Mutating a nanobody against a Polynucleobacter HMA domain

A histidine, able both to stack against side chains and to hydrogen-bond with them, sits midway along an exposed strand of the target, an HMA domain-containing protein from Polynucleobacter. That strand and the neighbouring helix form the site for a nanobody. The structures and binding effects described here may be plausible, but all are computed and none is measured.

Target sequence: MNEIHLNVQDMESQACIKSITKALQDLHGVKSVHVDIQSGRVEITRTVDKSDDLIHALDAVGYPSSLDLDEQ

Starting nanobody: QVQLQESGGGSVQAGGSLTLSCAASGYIDSDSEMGWFRQAPGKENEGVAAIKLRSGSTTYADSVKGRFTISRDNAKDTVYLRMNSLKPEDTAIYYCASGYFDPATETASGYWGQGTQVTVSS

Predicted starting complex, target first:
Amino acid sequence: MNEIHLNVQDMESQACIKSITKALQDLHGVKSVHVDIQSGRVEITRTVDKSDDLIHALDAVGYPSSLDLDEQ
Amino acid sequence: QVQLQESGGGSVQAGGSLTLSCAASGYIDSDSEMGWFRQAPGKENEGVAAIKLRSGSTTYADSVKGRFTISRDNAKDTVYLRMNSLKPEDTAIYYCASGYFDPATETASGYWGQGTQVTVSS
Repeated sequence: MNEIHLNVQDMESQACIKSITKALQDLHGVKSVHVDIQSGRVEITRTVDKSDDLIHALDAVGYPSSLDLDEQ
Repeated sequence: QVQLQESGGGSVQAGGSLTLSCAASGYIDSDSEMGWFRQAPGKENEGVAAIKLRSGSTTYADSVKGRFTISRDNAKDTVYLRMNSLKPEDTAIYYCASGYFDPATETASGYWGQGTQVTVSS
């Protein structure tokens, strides 16, 4: 099981949670999503070690994102 | 750290019935909601039915009211979707989901299974 951390822009309300969750839940091997609106962080657990499709899916629904390489 | 496993899908003639099951492994918070959504080919995901674990309160999409029933086993974290009077438009992959939103911290968690196919022939 692989954990992927994204920084997601423009998360401002509960409505973004539904859009983000819906965009990610159809992608291969995604098992869970955790969203923190205040920090703009999204954590994804999935069966494959892959992030590009997650980022593209979020971009397609209006939530540009990047891998969280600076998490501390 | 919650895994959801669906079962009970299959093929049936229009007017028939199926019951889907969703078993959860791991801890699910009592304030969580569990339910079902579905995705038909070429369509967006549609919420079907949900049950709040603490209260037992249920909600249904208008398209399934009176035909589908969601229930839970109080002794287990297992949720059922009894589907009656099935129509070809009910054909979809059905996913079990669990979710929890904390308004004080503005955080959300969601879990879902791999899906089970339901096919309804005319």

Numbering is sequential along each chain and follows no antibody scheme, so every position from 99 upward belongs to the binder. Its CDR3 runs along the target strand, with the backbones of Glu106, Ala108 and Gly110 bonded to those of target Ile37, Val35 and Val33. Framework Trp112 continues the pairing at target Lys31 and leans against the helix at Thr21 and Gln25. This design is the initial running best.

The first candidate combines F101M, T107D and Y111V. Phe101 rests on target Gln14 and Ile17, Thr107 on His34 and Asp36, and Tyr111 on Ser32. The set is predicted to impair binding severely, and no reliable complex emerges. An aspartate beside target Asp36 could be repelled, though the mutations cannot be judged separately.

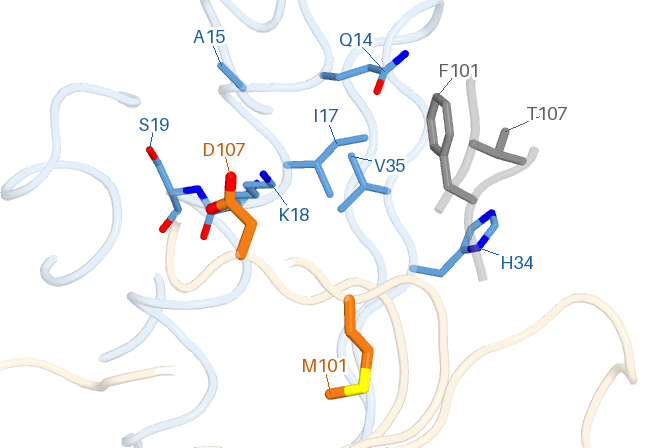
T107D and F101M overlaid on the earlier pose near target Gln14, Ile17 and His34, with old side chains gray, new ones orange and target residues blue. Here and below, any dashes link polar atoms that lie close in one sampled model; the text follows the consensus of the predictions, so the two can differ.

Next come E106M, A108S and Y111N. Besides their backbone bonds, Glu106 lies against target Ile37 and Gln38, hydrogen-bonding to the latter, and Ala108 touches Ile17; Tyr111 covers Ser32. Predicted binding is again greatly impaired, with no dependable placement. Losing the glutamate's polar contact or bringing a hydroxyl up to Ile17 might contribute.

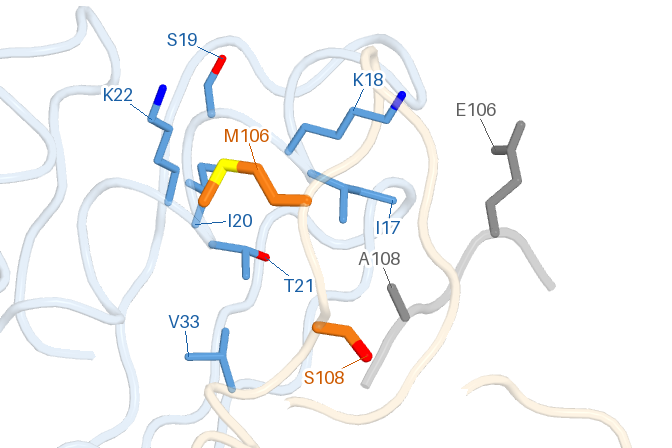
E106M and A108S superimposed on the earlier pose, with target Ile17, Thr21 and Val33.

E106F alone replaces the glutamate beside target Ile37 and Gln38 with an aromatic ring. This is predicted to impair binding sharply, leaving the pose uncertain. Phenylalanine could still make the backbone bond, so the side chain appears to matter, perhaps through its hydrogen bond to Gln38.

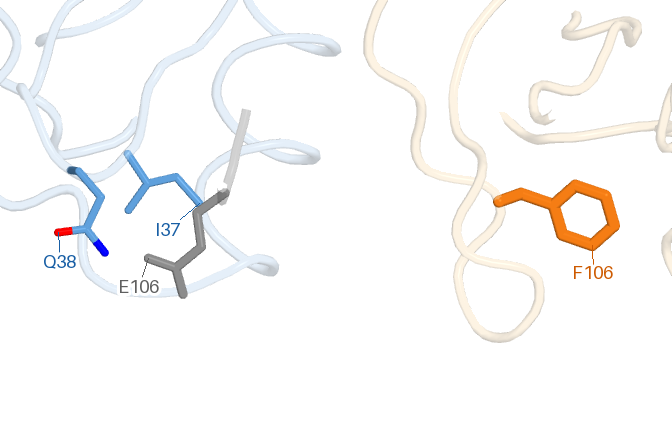
E106F placed on the earlier pose beside target Ile37 and Gln38.

G99Y adds a large side chain where glycine has no steady contact with the target. It is predicted to improve binding and becomes the running best. Tyr99 lies on target Thr21 and hydrogen-bonds to Gln25, which also gains a bond from binder Asn45. The ring probably fills vacant space against the helix.

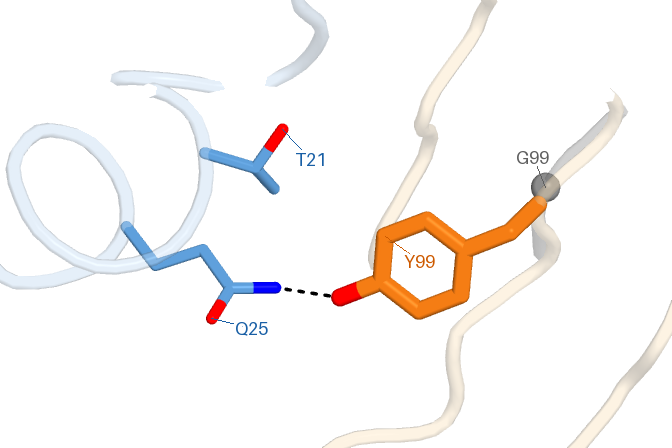
G99Y with target Thr21 and Gln25.

Y99S and Y111D then replace that ring and Tyr111, which now touches target Ser32 and His34 and hydrogen-bonds to the histidine. Together they are predicted to impair binding heavily. No trustworthy pose results; plausibly, short polar groups cannot cover the surface the tyrosines do.

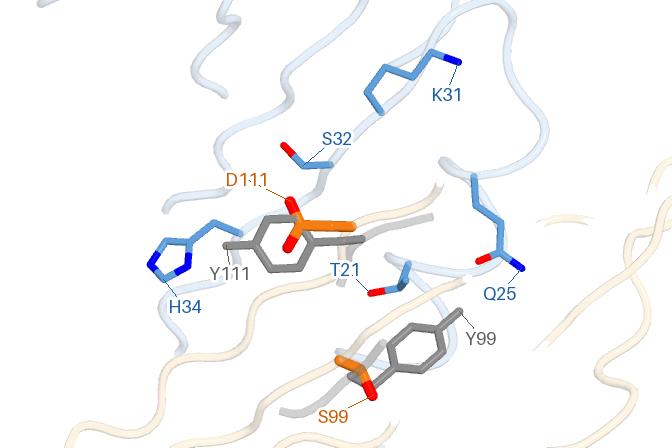
Y111D and Y99S with target Thr21, Gln25, Ser32 and His34.

Y99R, F101E and A108V all face the target helix, where Tyr99 meets Thr21 and Gln25, Phe101 meets Gln14 and Ile17, and Ala108 also meets Ile17. The prediction is badly impaired binding and an unresolved complex. New charges on this largely uncharged patch may be costly, as may a branched residue at 108.

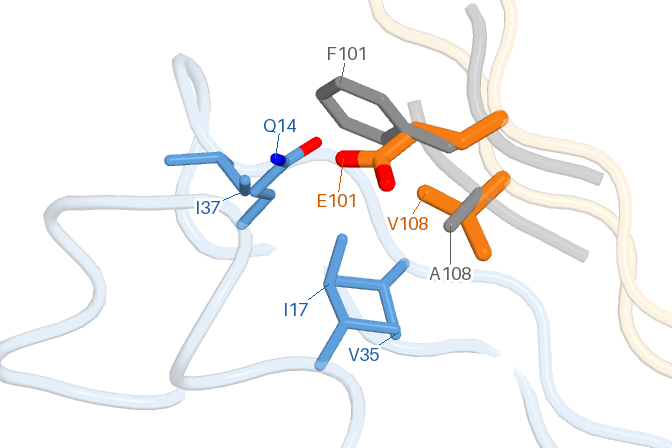
A108V and F101E mapped onto the earlier pose near target Gln14, Ile17 and Val35.

Another candidate carries Y100R, G110T and Y111V. Tyr100 has no lasting target contact, Gly110 offers only its backbone to target Val33, and Tyr111 spans Ser32 and His34. These mutations are predicted to improve binding, and all enter the running best. Thr110 keeps the backbone bond and reaches target Thr21, Val111 retains Ser32, and Arg100 finds no steady partner. Thr107 regains contact with His34, while binder Phe37 and Asn45 let go of target Gln25, and binder Gln39 of Asp26. Threonine and valine both favor strand geometry, which may help the pairing, but no single mutation can be credited.

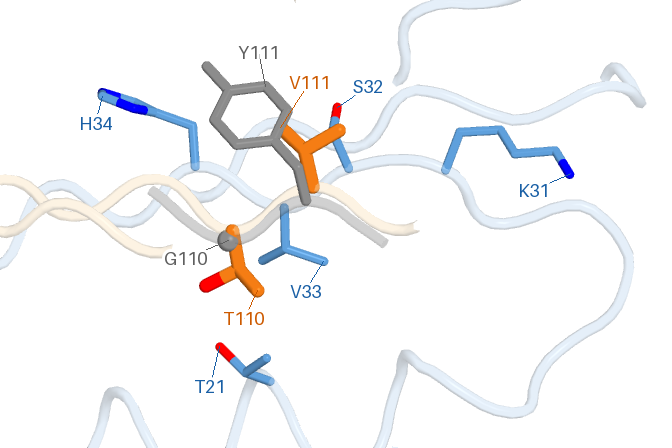
G110T and Y111V with target Thr21, Ser32, Val33 and His34.

F101S removes the ring lying against target Gln14 and Ile17. Predicted binding is essentially unchanged, and the running best keeps Phe101. Serine makes no persistent contact, which suggests that the ring's packing contributes little.

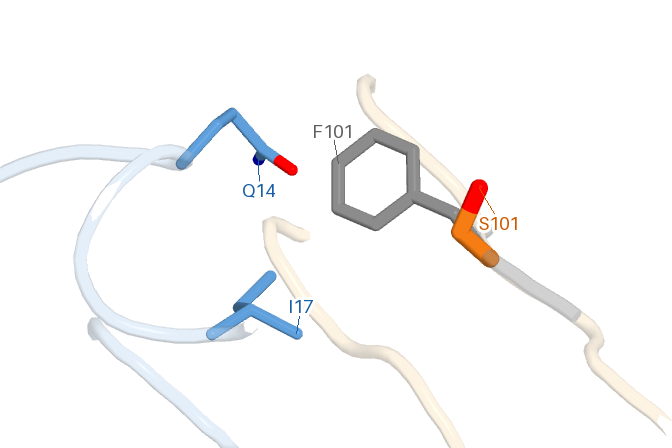
F101S with target Gln14 and Ile17.

Y99R now appears alone, at a tyrosine that by this stage only grazes target Ile17. It is predicted to impair binding drastically, and the nanobody cannot be placed with confidence. So faint a contact does not explain the loss; a positive charge may be poorly tolerated here, or the tyrosine may support the loop's shape.

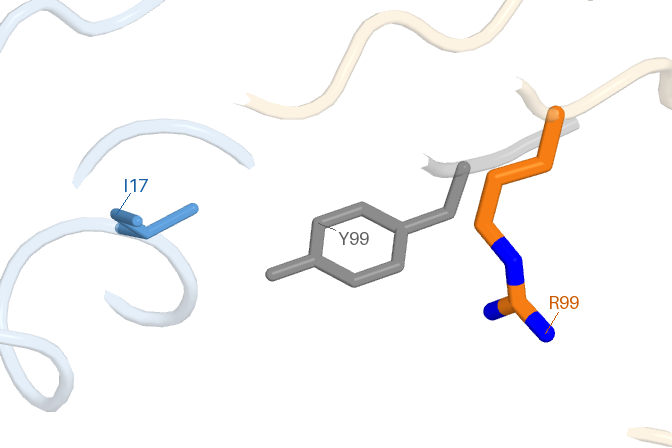
Y99R with target Ile17.

S109D and V111I alter the serine that hydrogen-bonds to target His34 and the valine against Ser32. The pair is predicted to improve binding and is carried forward. Asp109 both bonds to the histidine and presses against it, and Ile111 stays on Ser32, although the Ala108 backbone loses its bond to His34. A carboxylate is a good partner for an imidazole and may account for the gain, but the isoleucine could share in it.

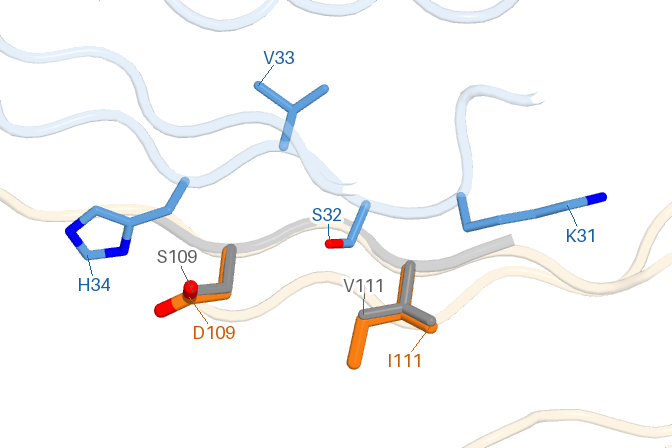
S109D and V111I with target Ser32 and His34.

Y99A, E106Q and A108Y follow. Tyr99 brushes target Gln14 and Ile17, Glu106 engages Ile37 and Gln38, and Ala108 sits by Ile17 and Val35. A large impairment of binding is predicted. The backbone bonds at 106 and 108 survive, but Gln106 loses the hydrogen bond to Gln38 and the packing against Ile37, and Ala99 has no stable contact. Tyr108 extends to target Thr21 while Thr110 and Trp112 leave it, as though the ring crowds them out.

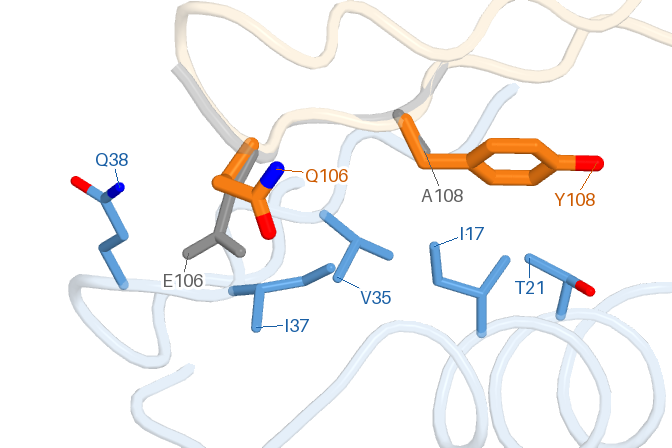
E106Q and A108Y with target Ile17, Thr21, Ile37 and Gln38.

With A104P, D109E and T110L, the residues replaced are an alanine skimming target Gln38, the aspartate on His34, and the threonine on Thr21 and Val33. This candidate is predicted to impair binding. Pro104 remains marginal and Glu109 loses the histidine hydrogen bond, which the Ala108 backbone picks up. Leu110 keeps the threonine's contacts, but Trp112 comes off Thr21. Both longer side chains may overshoot their sites.

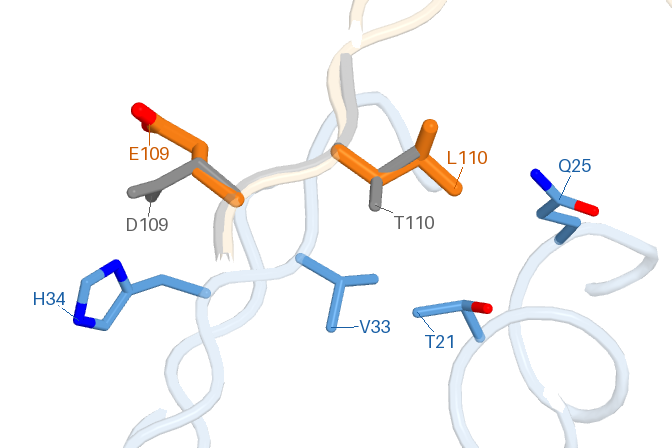
T110L and D109E with target Thr21, Val33 and His34.

A104L and I111V enlarge the alanine at the fringe of target Gln38 and trim the isoleucine on Ser32. Binding is predicted to improve, making this the running best. Leu104 is still only just in reach of Gln38, and Val111 lightly meets Lys31 and Ser32, so the contacts leave the gain unexplained.

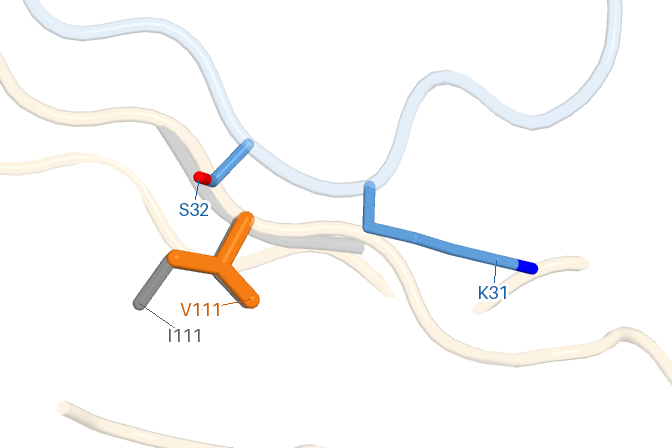
I111V with target Lys31 and Ser32.

A108F, T110E and V111Y change the paired stretch, where Ala108 meets target Ile17 and Val35, Thr110 meets Thr21 and Val33, and Val111 skirts Lys31 and Ser32. They are predicted to impair binding strongly, and no credible pose remains. Bulk at 108 or charge at 110 could hold the backbones apart.

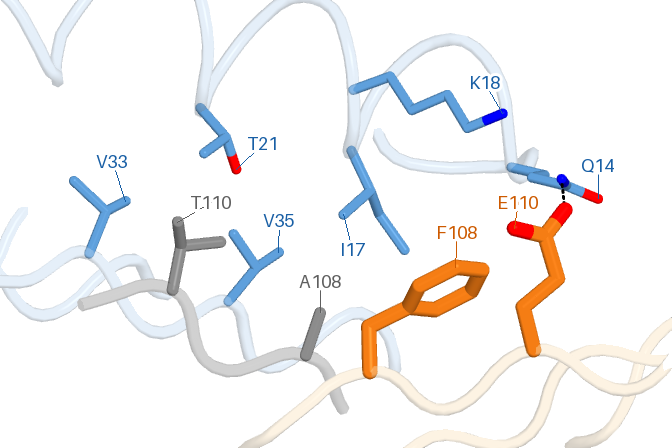
A108F and T110E with target Ile17, Thr21, Val33 and Val35.

In F101V, A108L and V111I, the first two mutations replace residues that share target Ile17, and the third alters the valine near Ser32. Modelled binding is severely impaired, with no settled arrangement. Since serine at 101 and isoleucine at 111 are tolerated in earlier candidates, suspicion falls on Leu108.

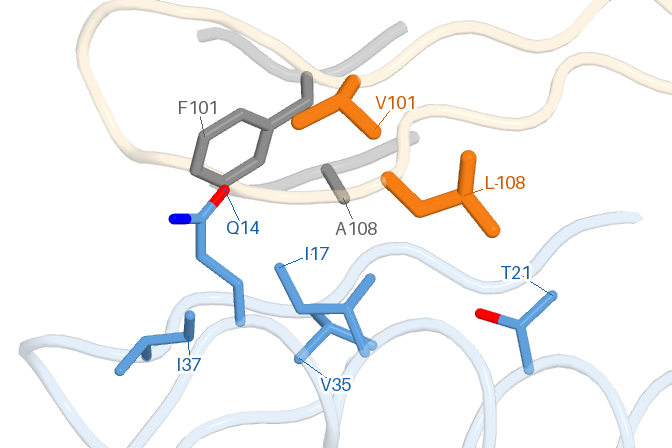
A108L and F101V with target Gln14, Ile17 and Val35.

F101Y adds a hydroxyl to the ring on target Gln14 and Ile17. It is predicted to leave binding about the same and is not adopted. Tyrosine keeps the same neighbours, consistent with a permissive position.

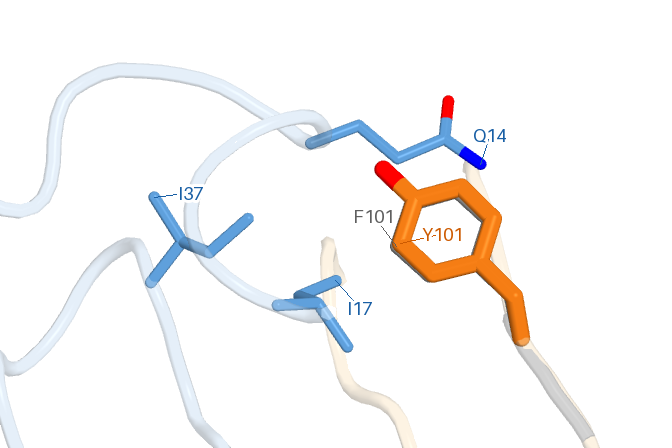
F101Y with target Gln14, Ile17 and Ile37.

E106S and A108E remove the glutamate at target Ile37 and Gln38 and introduce one where alanine touches Ile17. The exchange is predicted to impair binding greatly, leaving no well-defined complex. It probably forfeits the Gln38 bond while forcing a charge against a hydrophobic side chain.

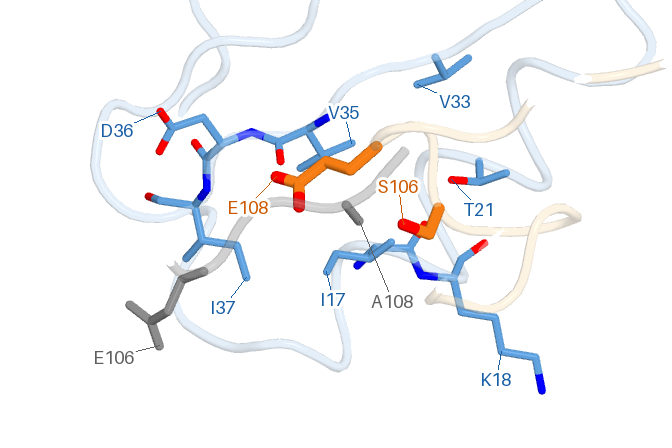
E106S and A108E set onto the earlier pose near target Ile17, Val35 and Ile37.

Y99I, E106G and T107L replace the tyrosine now resting on target Ile17, the glutamate at Ile37 and Gln38, and the threonine over His34 and Asp36. Here too the computed effect is a steep impairment of binding, without a reliable pose. Glycine may loosen the end of the paired stretch, though the other mutations could also hurt.

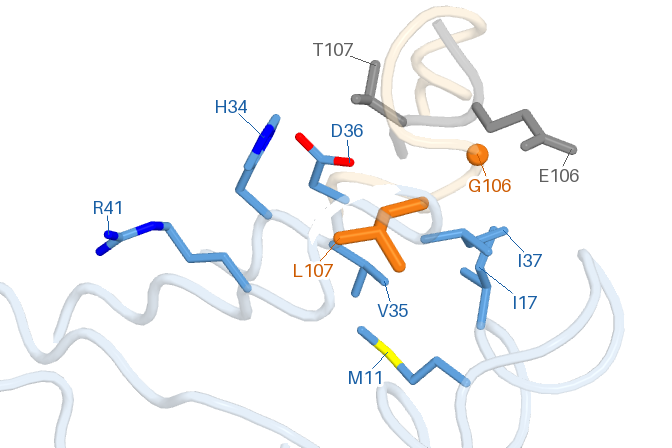
E106G and T107L overlaid on the earlier pose near target His34, Asp36 and Ile37.

The best design overall carries G99Y, Y100R, A104L, S109D, G110T and Y111V, and is predicted to bind far better than the starting nanobody, with a confidently modelled interface.

Final nanobody: QVQLQESGGGSVQAGGSLTLSCAASGYIDSDSEMGWFRQAPGKENEGVAAIKLRSGSTTYADSVKGRFTISRDNAKDTVYLRMNSLKPEDTAIYYCASYRFDPLTETADTVWGQGTQVTVSS

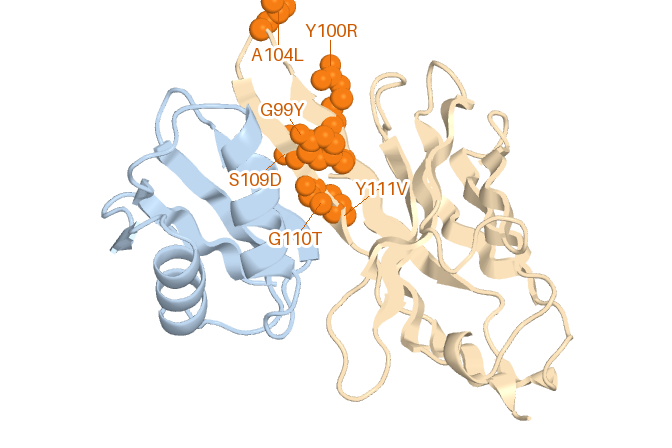
The final complex, with the target pale blue, the binder pale orange and the side chains that differ from the start as orange spheres.

The predictions favor a binder that pairs its backbone with the target strand through positions 106, 108, 110 and 112, with Trp112 also lying across target Thr21 and Gln25. Along that stretch they prefer glutamate at 106 for Gln38, threonine at 107 over His34 and Asp36, a small alanine at 108 against Ile17, aspartate at 109 for His34, and a compact threonine at 110 against Thr21. Tyrosine at 99, facing the helix, and Glu106 have the firmest support, because single mutations test them; the other preferences rest on combinations. Position 101 accepts serine or tyrosine as readily as phenylalanine, and 111 accommodates valine or isoleucine. The changes the predictions disfavor are replacing Glu106, putting arginine at 99, lengthening the side chains at 109 and 110 together, and enlarging Ala108, which always accompanies a large predicted loss but is never tested alone.